# Side-chain swaps in a minibinder against a winged helix protein

The target is a winged helix DNA-binding domain-containing protein from Pseudomonadota.

Target sequence: MSDTPNLSADDINDLIHGRVRLAAMAYIAGAGDADFTAIKKAVNTSDGNMSVHLRKLEDAGYLAVTKGYNERKPQTIYALTDAGRAAWHEYLEKMRQLLVET

Starting binder: HESEEERLARERAIDEAMKEVITPAIKEAIEEGILSEREKMDIYEALVEYGEEGGEEKLERVRRLFRENPEVKRRIRRSPFYEKHKELLRLLFQ

All the structures and binding effects described here are computed predictions, not laboratory measurements.

## 1. Asp15Glu, Lys27Glu, Tyr44Val, Phe81Asp

Compared with the starting design, the binder carrying Asp15Glu, Lys27Glu, Tyr44Val and Phe81Asp shows a large loss of predicted affinity. No reliable bound arrangement emerges, so only the old contacts offer clues. Binder Asp15 hydrogen-bonds to target Thr45 and Asn49, binder Tyr44 rests on target Gly48, and binder Lys27 forms a salt bridge with target Asp47. Reversing that last charge could create repulsion, though no single swap can be blamed.

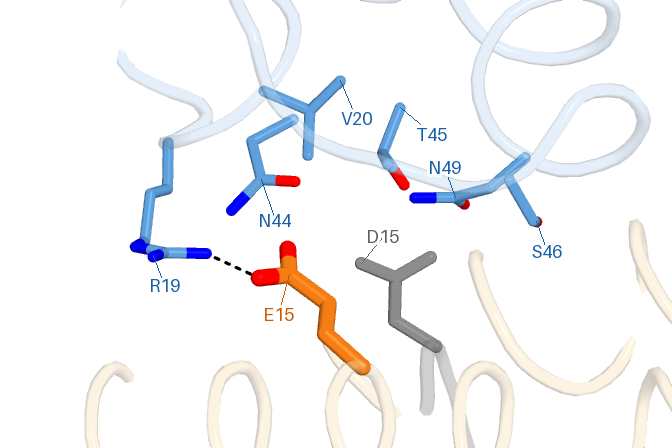
Asp15Glu near target Thr45, Ser46 and Asn49, with the old side chain gray, the new one orange and target residues blue. Only one of the repeated predictions is pictured each time, with dashes for its possible hydrogen bonds; a bond that most other predictions lack is treated as absent in the text.

## 2. Arg12Tyr, Met18Thr, Tyr44Asn, Val48Asp

Four swaps are made to the binder: Arg12Tyr, Met18Thr, Tyr44Asn and Val48Asp. The predicted outcome is a steep decline in binding, with no dependable complex. In the running best, Met18, Tyr44 and Val48 together cover target Gly48, Asn49, Val52 and His53. Smaller or more polar replacements probably cover this helix poorly, and burying an aspartate beside the target's valine would be costly.

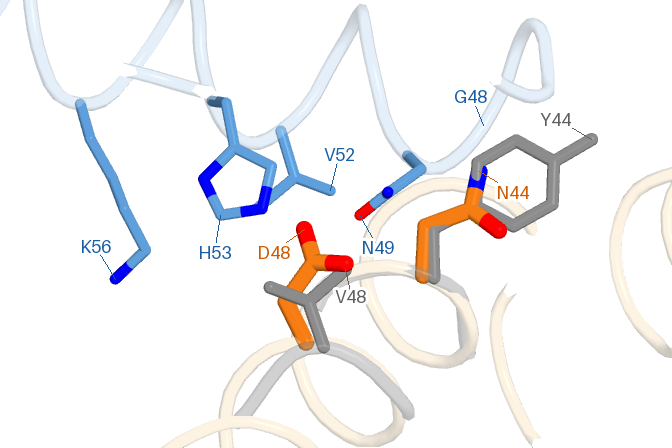
Val48Asp and Tyr44Asn, overlaid on the earlier pose, by target Gly48, Asn49, Val52 and His53.

## 3. Tyr44Phe

The binder with Tyr44Phe should bind the target less avidly than the running best. The ring still lies against target Gly48, but binder Lys27 loses both its packing and its salt bridge with target Asp47. Only a hydroxyl is removed, so its extra reach or polarity may help seat this part of the binder.

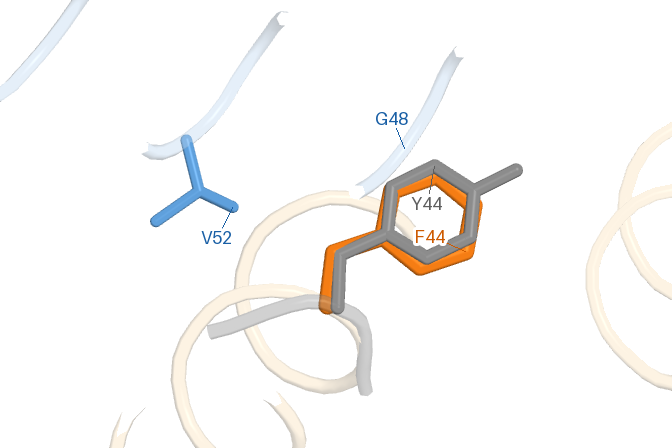
Tyr44Phe beside target Gly48 and Val52.

## 4. Asp15Glu, Tyr44Val, Val48Ala, Glu52Ala

If you make Asp15Glu, Tyr44Val, Val48Ala and Glu52Ala in this binder, predicted binding goes down sharply, and the binder's placement becomes uncertain. The swaps lengthen a hydrogen-bonding side chain, shrink two packing residues and remove the acid that pairs with target Arg21. Any of these could contribute.

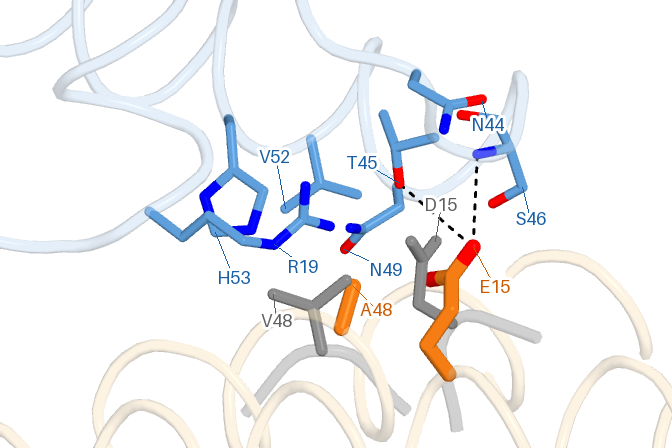
Asp15Glu and Val48Ala with target Thr45, Asn49, Val52 and His53.

## 5. Glu45Asp, Glu52Asp

For the variant with Glu45Asp and Glu52Asp, the computed affinity declines. Binder Asp52 keeps the salt bridge to target Arg21, while position 45 trades packing against target Val52 for a bridge to target Arg55. Binder Asp15 also picks up target Arg19. Exposed charge pairs compete with water, so these may be worth less than the lost packing.

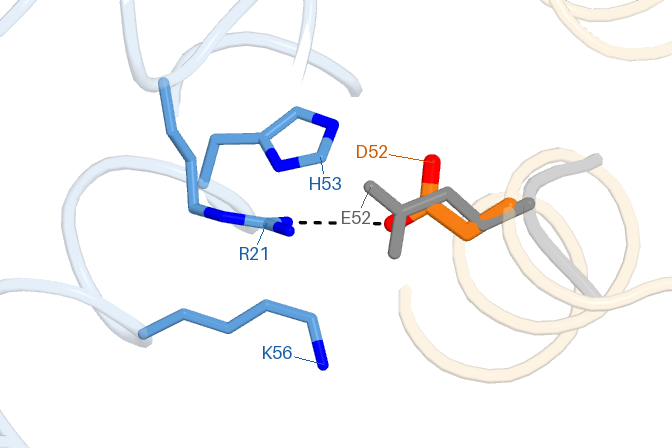
Glu52Asp among target Arg21, His53 and Lys56.

## 6. Glu11Trp, Asp15Leu, Val48Trp, Glu49Gln

Against the running best, the binder carrying Glu11Trp, Asp15Leu, Val48Trp and Glu49Gln shows a large loss of modelled affinity and cannot be placed with confidence. Leucine cannot make the side-chain hydrogen bonds of binder Asp15, and tryptophan may be too bulky where binder Val48 meets the target helix. The two glutamates only graze the target beforehand.

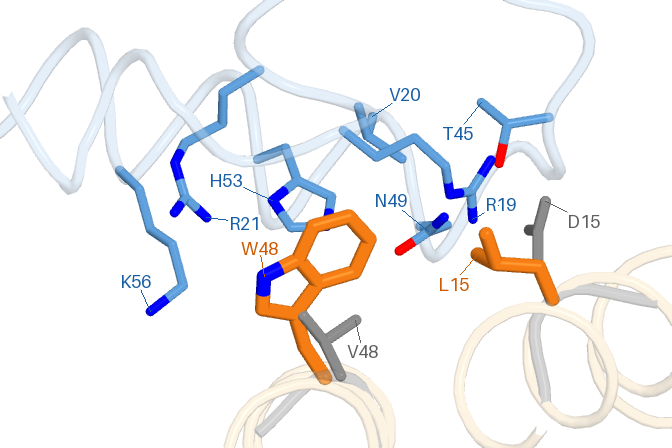
Val48Trp and Asp15Leu, overlaid on the earlier pose, near target Thr45, Asn49 and His53.

## 7. Met41Phe, Tyr44Trp

Two swaps go into the binder's second helix: Met41Phe and Tyr44Trp. The predicted outcome is improved binding, and this variant becomes the running best.

Where binder Met41 only brushes target Ser51 and Val52, phenylalanine packs against both and against target Arg55. Binder Trp44 keeps the contact with target Gly48 and extends to Ser51. Glycine leaves the helix backbone exposed, which plausibly suits a broad, flat ring. Elsewhere, binder Glu11 gains a salt bridge to target Arg19, while binder Met18 and Lys27 stop packing against target Asn49 and Asp47, respectively.

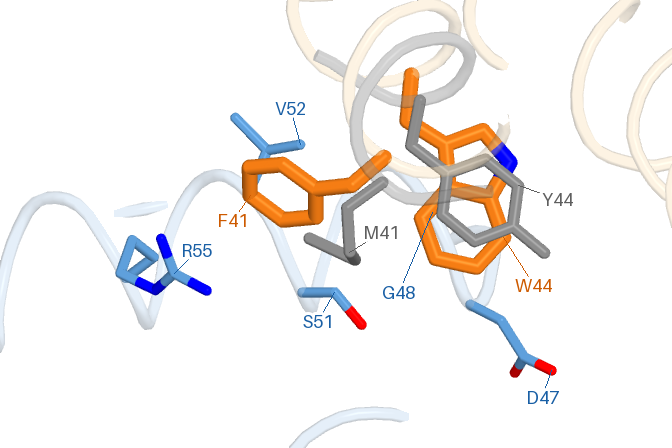
Tyr44Trp and Met41Phe with target Gly48, Ser51, Val52 and Arg55.

## 8. His1Ser, Arg12Ala, Asp15Pro, Glu52Asn

The binder with His1Ser, Arg12Ala, Asp15Pro and Glu52Asn is expected to bind far less avidly than the running best, and it yields no trustworthy complex. Binder His1 and Arg12 have no steady target contacts, so suspicion falls on the other two swaps. Proline removes hydrogen bonds to target Thr45 and Ser46 and may distort the binder's first helix. Neutral asparagine cannot form the salt bridge with target Arg21.

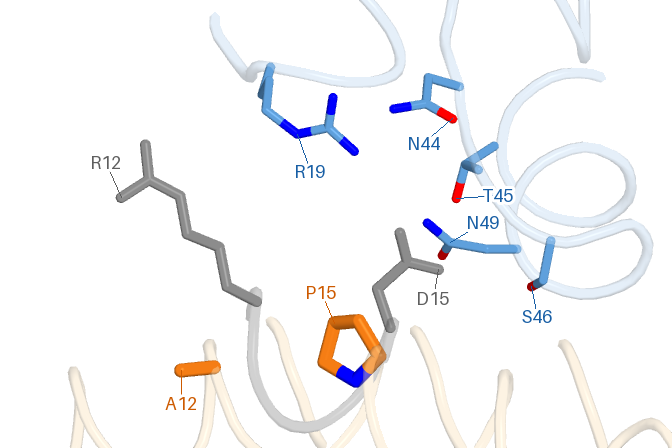
Asp15Pro and Arg12Ala near target Arg19, Thr45, Ser46 and Asn49.

## 9. Glu11Gln

If you make Glu11Gln, predicted binding goes down. The salt bridge from binder Glu11 to target Arg19 fades to a glancing touch. Glutamine is nearly the same size as glutamate, so the missing charge is the likely cause.

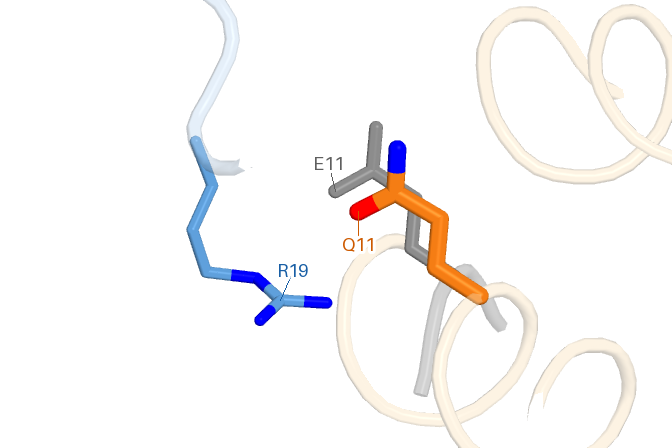
Glu11Gln beside target Arg19.

## 10. Arg12Gln, Glu45Val, Glu49Tyr, Glu52Gln

For the variant with Arg12Gln, Glu45Val, Glu49Tyr and Glu52Gln, predicted affinity declines steeply, leaving no clear binding mode. In the running best, Glu45 lies against target Val52, while binder Glu49 and Glu52 pair with target Lys56 and Arg21, respectively. Stripping three acids from the second helix probably spoils its match to this positive patch.

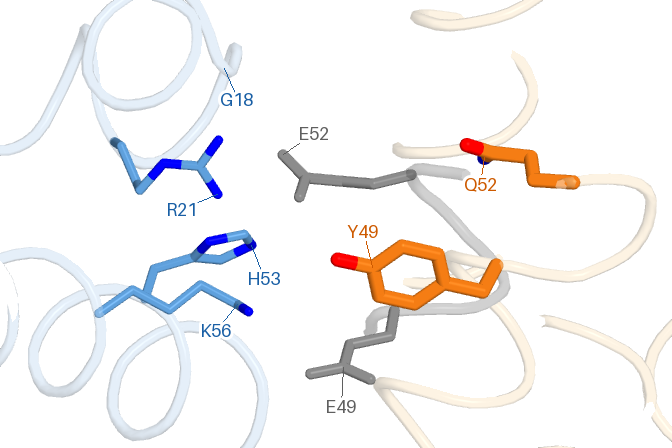
Glu49Tyr and Glu52Gln, overlaid on the earlier pose, by target Arg21, His53 and Lys56.

## 11. Glu49Val

In comparison to the running best, the binder carrying only Glu49Val shows a large loss of predicted affinity. This one swap is enough to leave its position on the target uncertain. The lost salt bridge to target Lys56 is the simplest explanation, though valine is also a poorer helix former than glutamate.

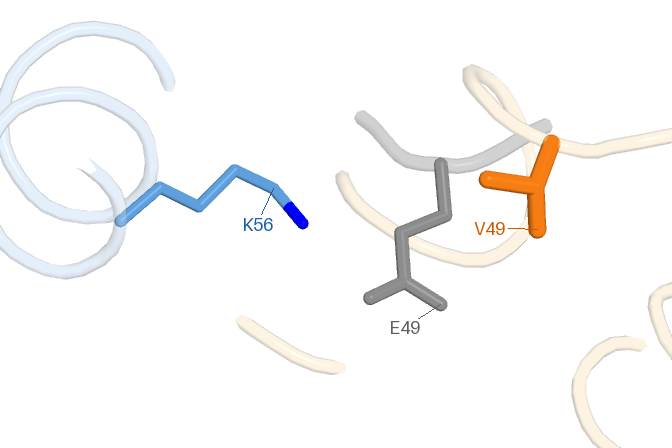
Glu49Val, overlaid on the earlier pose, next to target Lys56.

## 12. Arg12His

One swap is made to the binder: Arg12His. The computed outcome is essentially no change in binding, and the running best keeps its arginine. Neither side chain holds a steady contact with the target, which probably explains the tolerance.

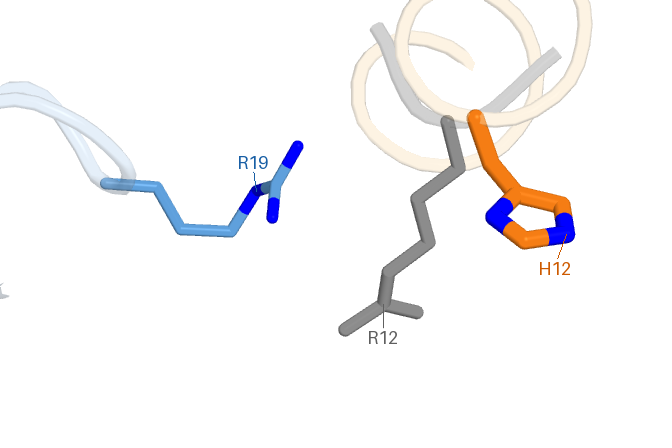
Arg12His near target Arg19.

## 13. Phe41Met

The binder with Phe41Met is predicted to bind less avidly than the running best. Packing against target Ser51, Val52 and Arg55 dwindles to light contact with the last two. Because binder Trp44 stays, this reversal shows that the phenylalanine makes a contribution of its own, perhaps because a rigid ring covers that surface better than a flexible chain.

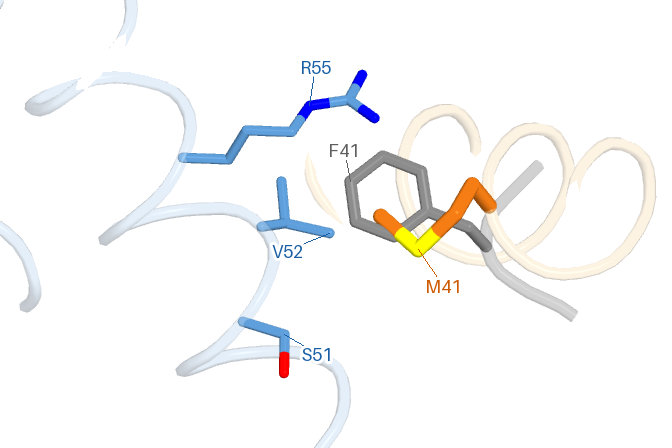
Phe41Met with target Ser51, Val52 and Arg55.

## 14. Asp15Leu, Met18Gln, Phe41Val, Val48His

If you make Asp15Leu, Met18Gln, Phe41Val and Val48His together, modelled binding drops heavily and no convincing complex forms. The chemistry looks mismatched in both directions: a greasy leucine would face the hydroxyls of target Thr45 and Ser46, while polar groups replace nonpolar ones against target Gly48 and Val52. The useful ring at binder position 41 is gone too.

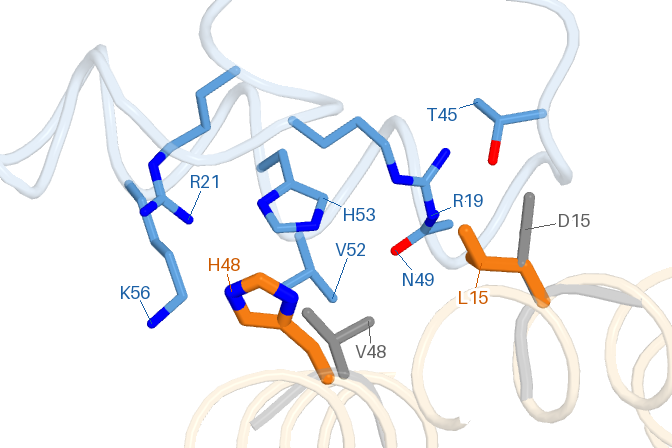
Val48His and Asp15Leu, overlaid on the earlier pose, near target Thr45, Asn49, Val52 and His53.

## 15. Leu8Lys, Glu49Gln

For the variant with Leu8Lys and Glu49Gln, expected affinity declines sharply. Binder position 8 loses its light touch on target Arg19, and position 49 loses its salt bridge to target Lys56. Binder Glu52 picks up that lysine, evidently without making up the difference. This fits a need for charge at position 49, although the new binder Lys8 may also be repelled by target Arg19.

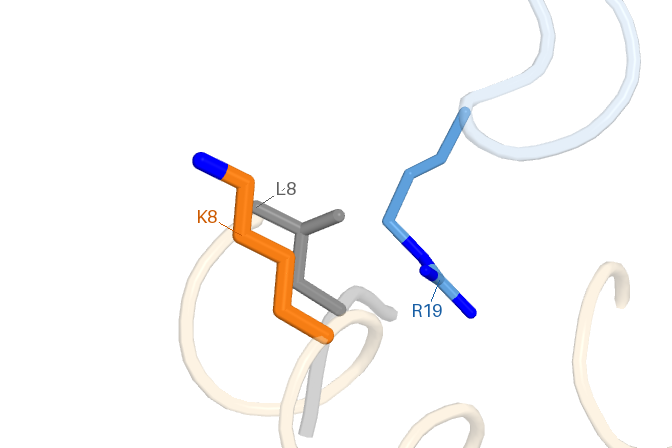
Leu8Lys beside target Arg19.

## 16. Leu8Gln, Asp15Tyr, Lys19Ser, Glu49Tyr

Relative to the running best, the binder carrying Leu8Gln, Asp15Tyr, Lys19Ser and Glu49Tyr shows a large loss of computed affinity, with no reliable placement. Binder Asp15 and Lys19 both engage target Thr45 and Ser46, and a bulky tyrosine and a short serine are unlikely to reproduce that fit. The acid that pairs with target Lys56 is also missing again.

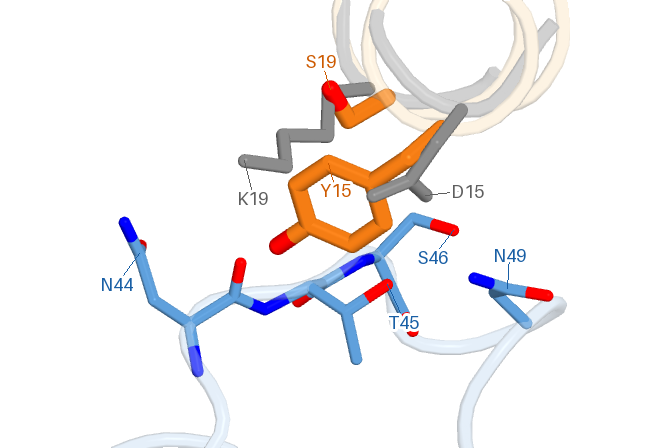
Asp15Tyr and Lys19Ser with target Asn44, Thr45, Ser46 and Asn49.

## 17. Thr23Asp

A swap is made in the binder's first helix: Thr23Asp. The predicted outcome is improved binding, making this the running best. The threonine has no steady target contact, whereas aspartate hydrogen-bonds to the backbone of target Gly48. That glycine sits in the first turn of a helix, where free backbone NH groups often welcome a carboxylate, so the aspartate probably acts as a cap.

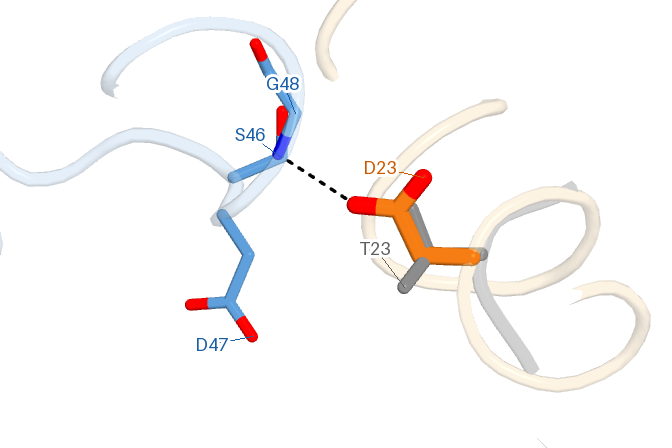
Thr23Asp by target Ser46, Asp47 and Gly48.

## 18. Ile14Val, Met18Leu, Ile26Val, Ala29Leu

The binder with Ile14Val, Met18Leu, Ile26Val and Ala29Leu is expected to bind more avidly than the running best, and all four swaps are kept. Only position 18 steadily touches the target, shifting from target Gly48 to Asn49. Binder Asp23 also gains a hydrogen bond to the backbone of target Asp47, despite coming close to its like charge. The swaps may reseat the first helix, but none can be credited individually.

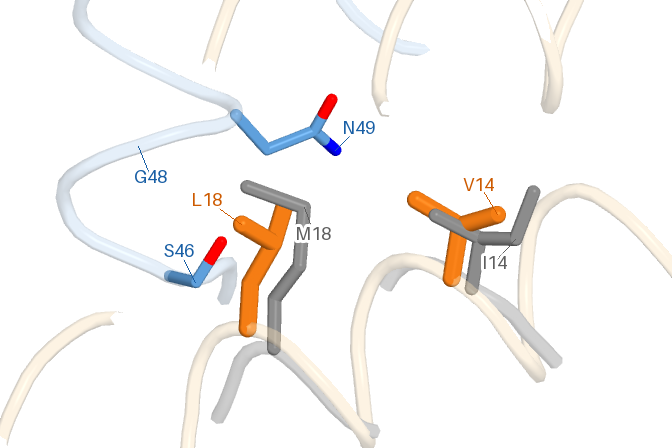
Met18Leu and Ile14Val with target Ser46, Gly48 and Asn49.

## What this target wants from a binder

The best design overall is variant 18, predicted to bind far better than the start. It carries Ile14Val, Met18Leu, Thr23Asp, Ile26Val, Ala29Leu, Met41Phe and Tyr44Trp.

Final binder: HESEEERLARERAVDEALKEVIDPAVKELIEEGILSEREKFDIWEALVEYGEEGGEEKLERVRRLFRENPEVKRRIRRSPFYEKHKELLRLLFQ

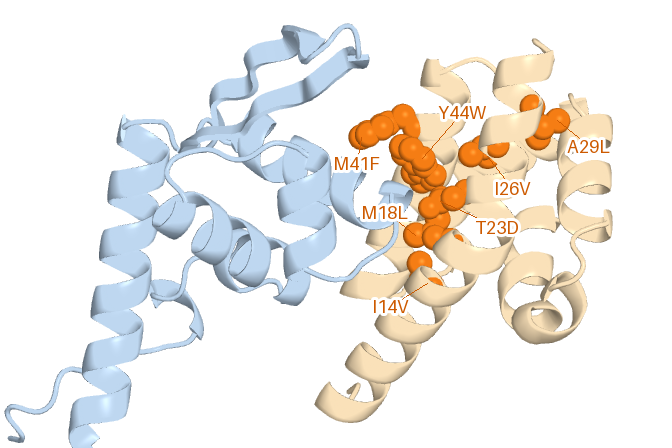
The final complex, with the target pale blue, the binder pale orange and side chains that differ from the start as orange spheres.

The predictions favor nonpolar cover along the target helix from Asp47 to Arg55, supplied by large rings at binder Phe41 and Trp44 and aliphatic side chains at binder Leu18 and Val48. Around the start of that helix they favor short acids. Binder Asp15 hydrogen-bonds to target Thr45 and Ser46, with binder Lys19 packed alongside, and binder Asp23 meets the backbone of target Asp47 and Gly48.

They also favor acids opposite the target's basic residues: binder Glu49 for target Lys56, and binder Glu52 for target Arg21. Binder Glu11 fares better than glutamine, although its bridge to target Arg19 is not among the final contacts, where binder Leu8 rests against that arginine.

The clearest things to avoid are removing the charge at binder position 49 or 11, returning position 41 to methionine and trimming position 44 to phenylalanine. Every variant that replaces binder Asp15 or Val48 is also predicted to bind far worse, but those swaps always come with others, so keeping both residues is a sensible precaution rather than a proven requirement.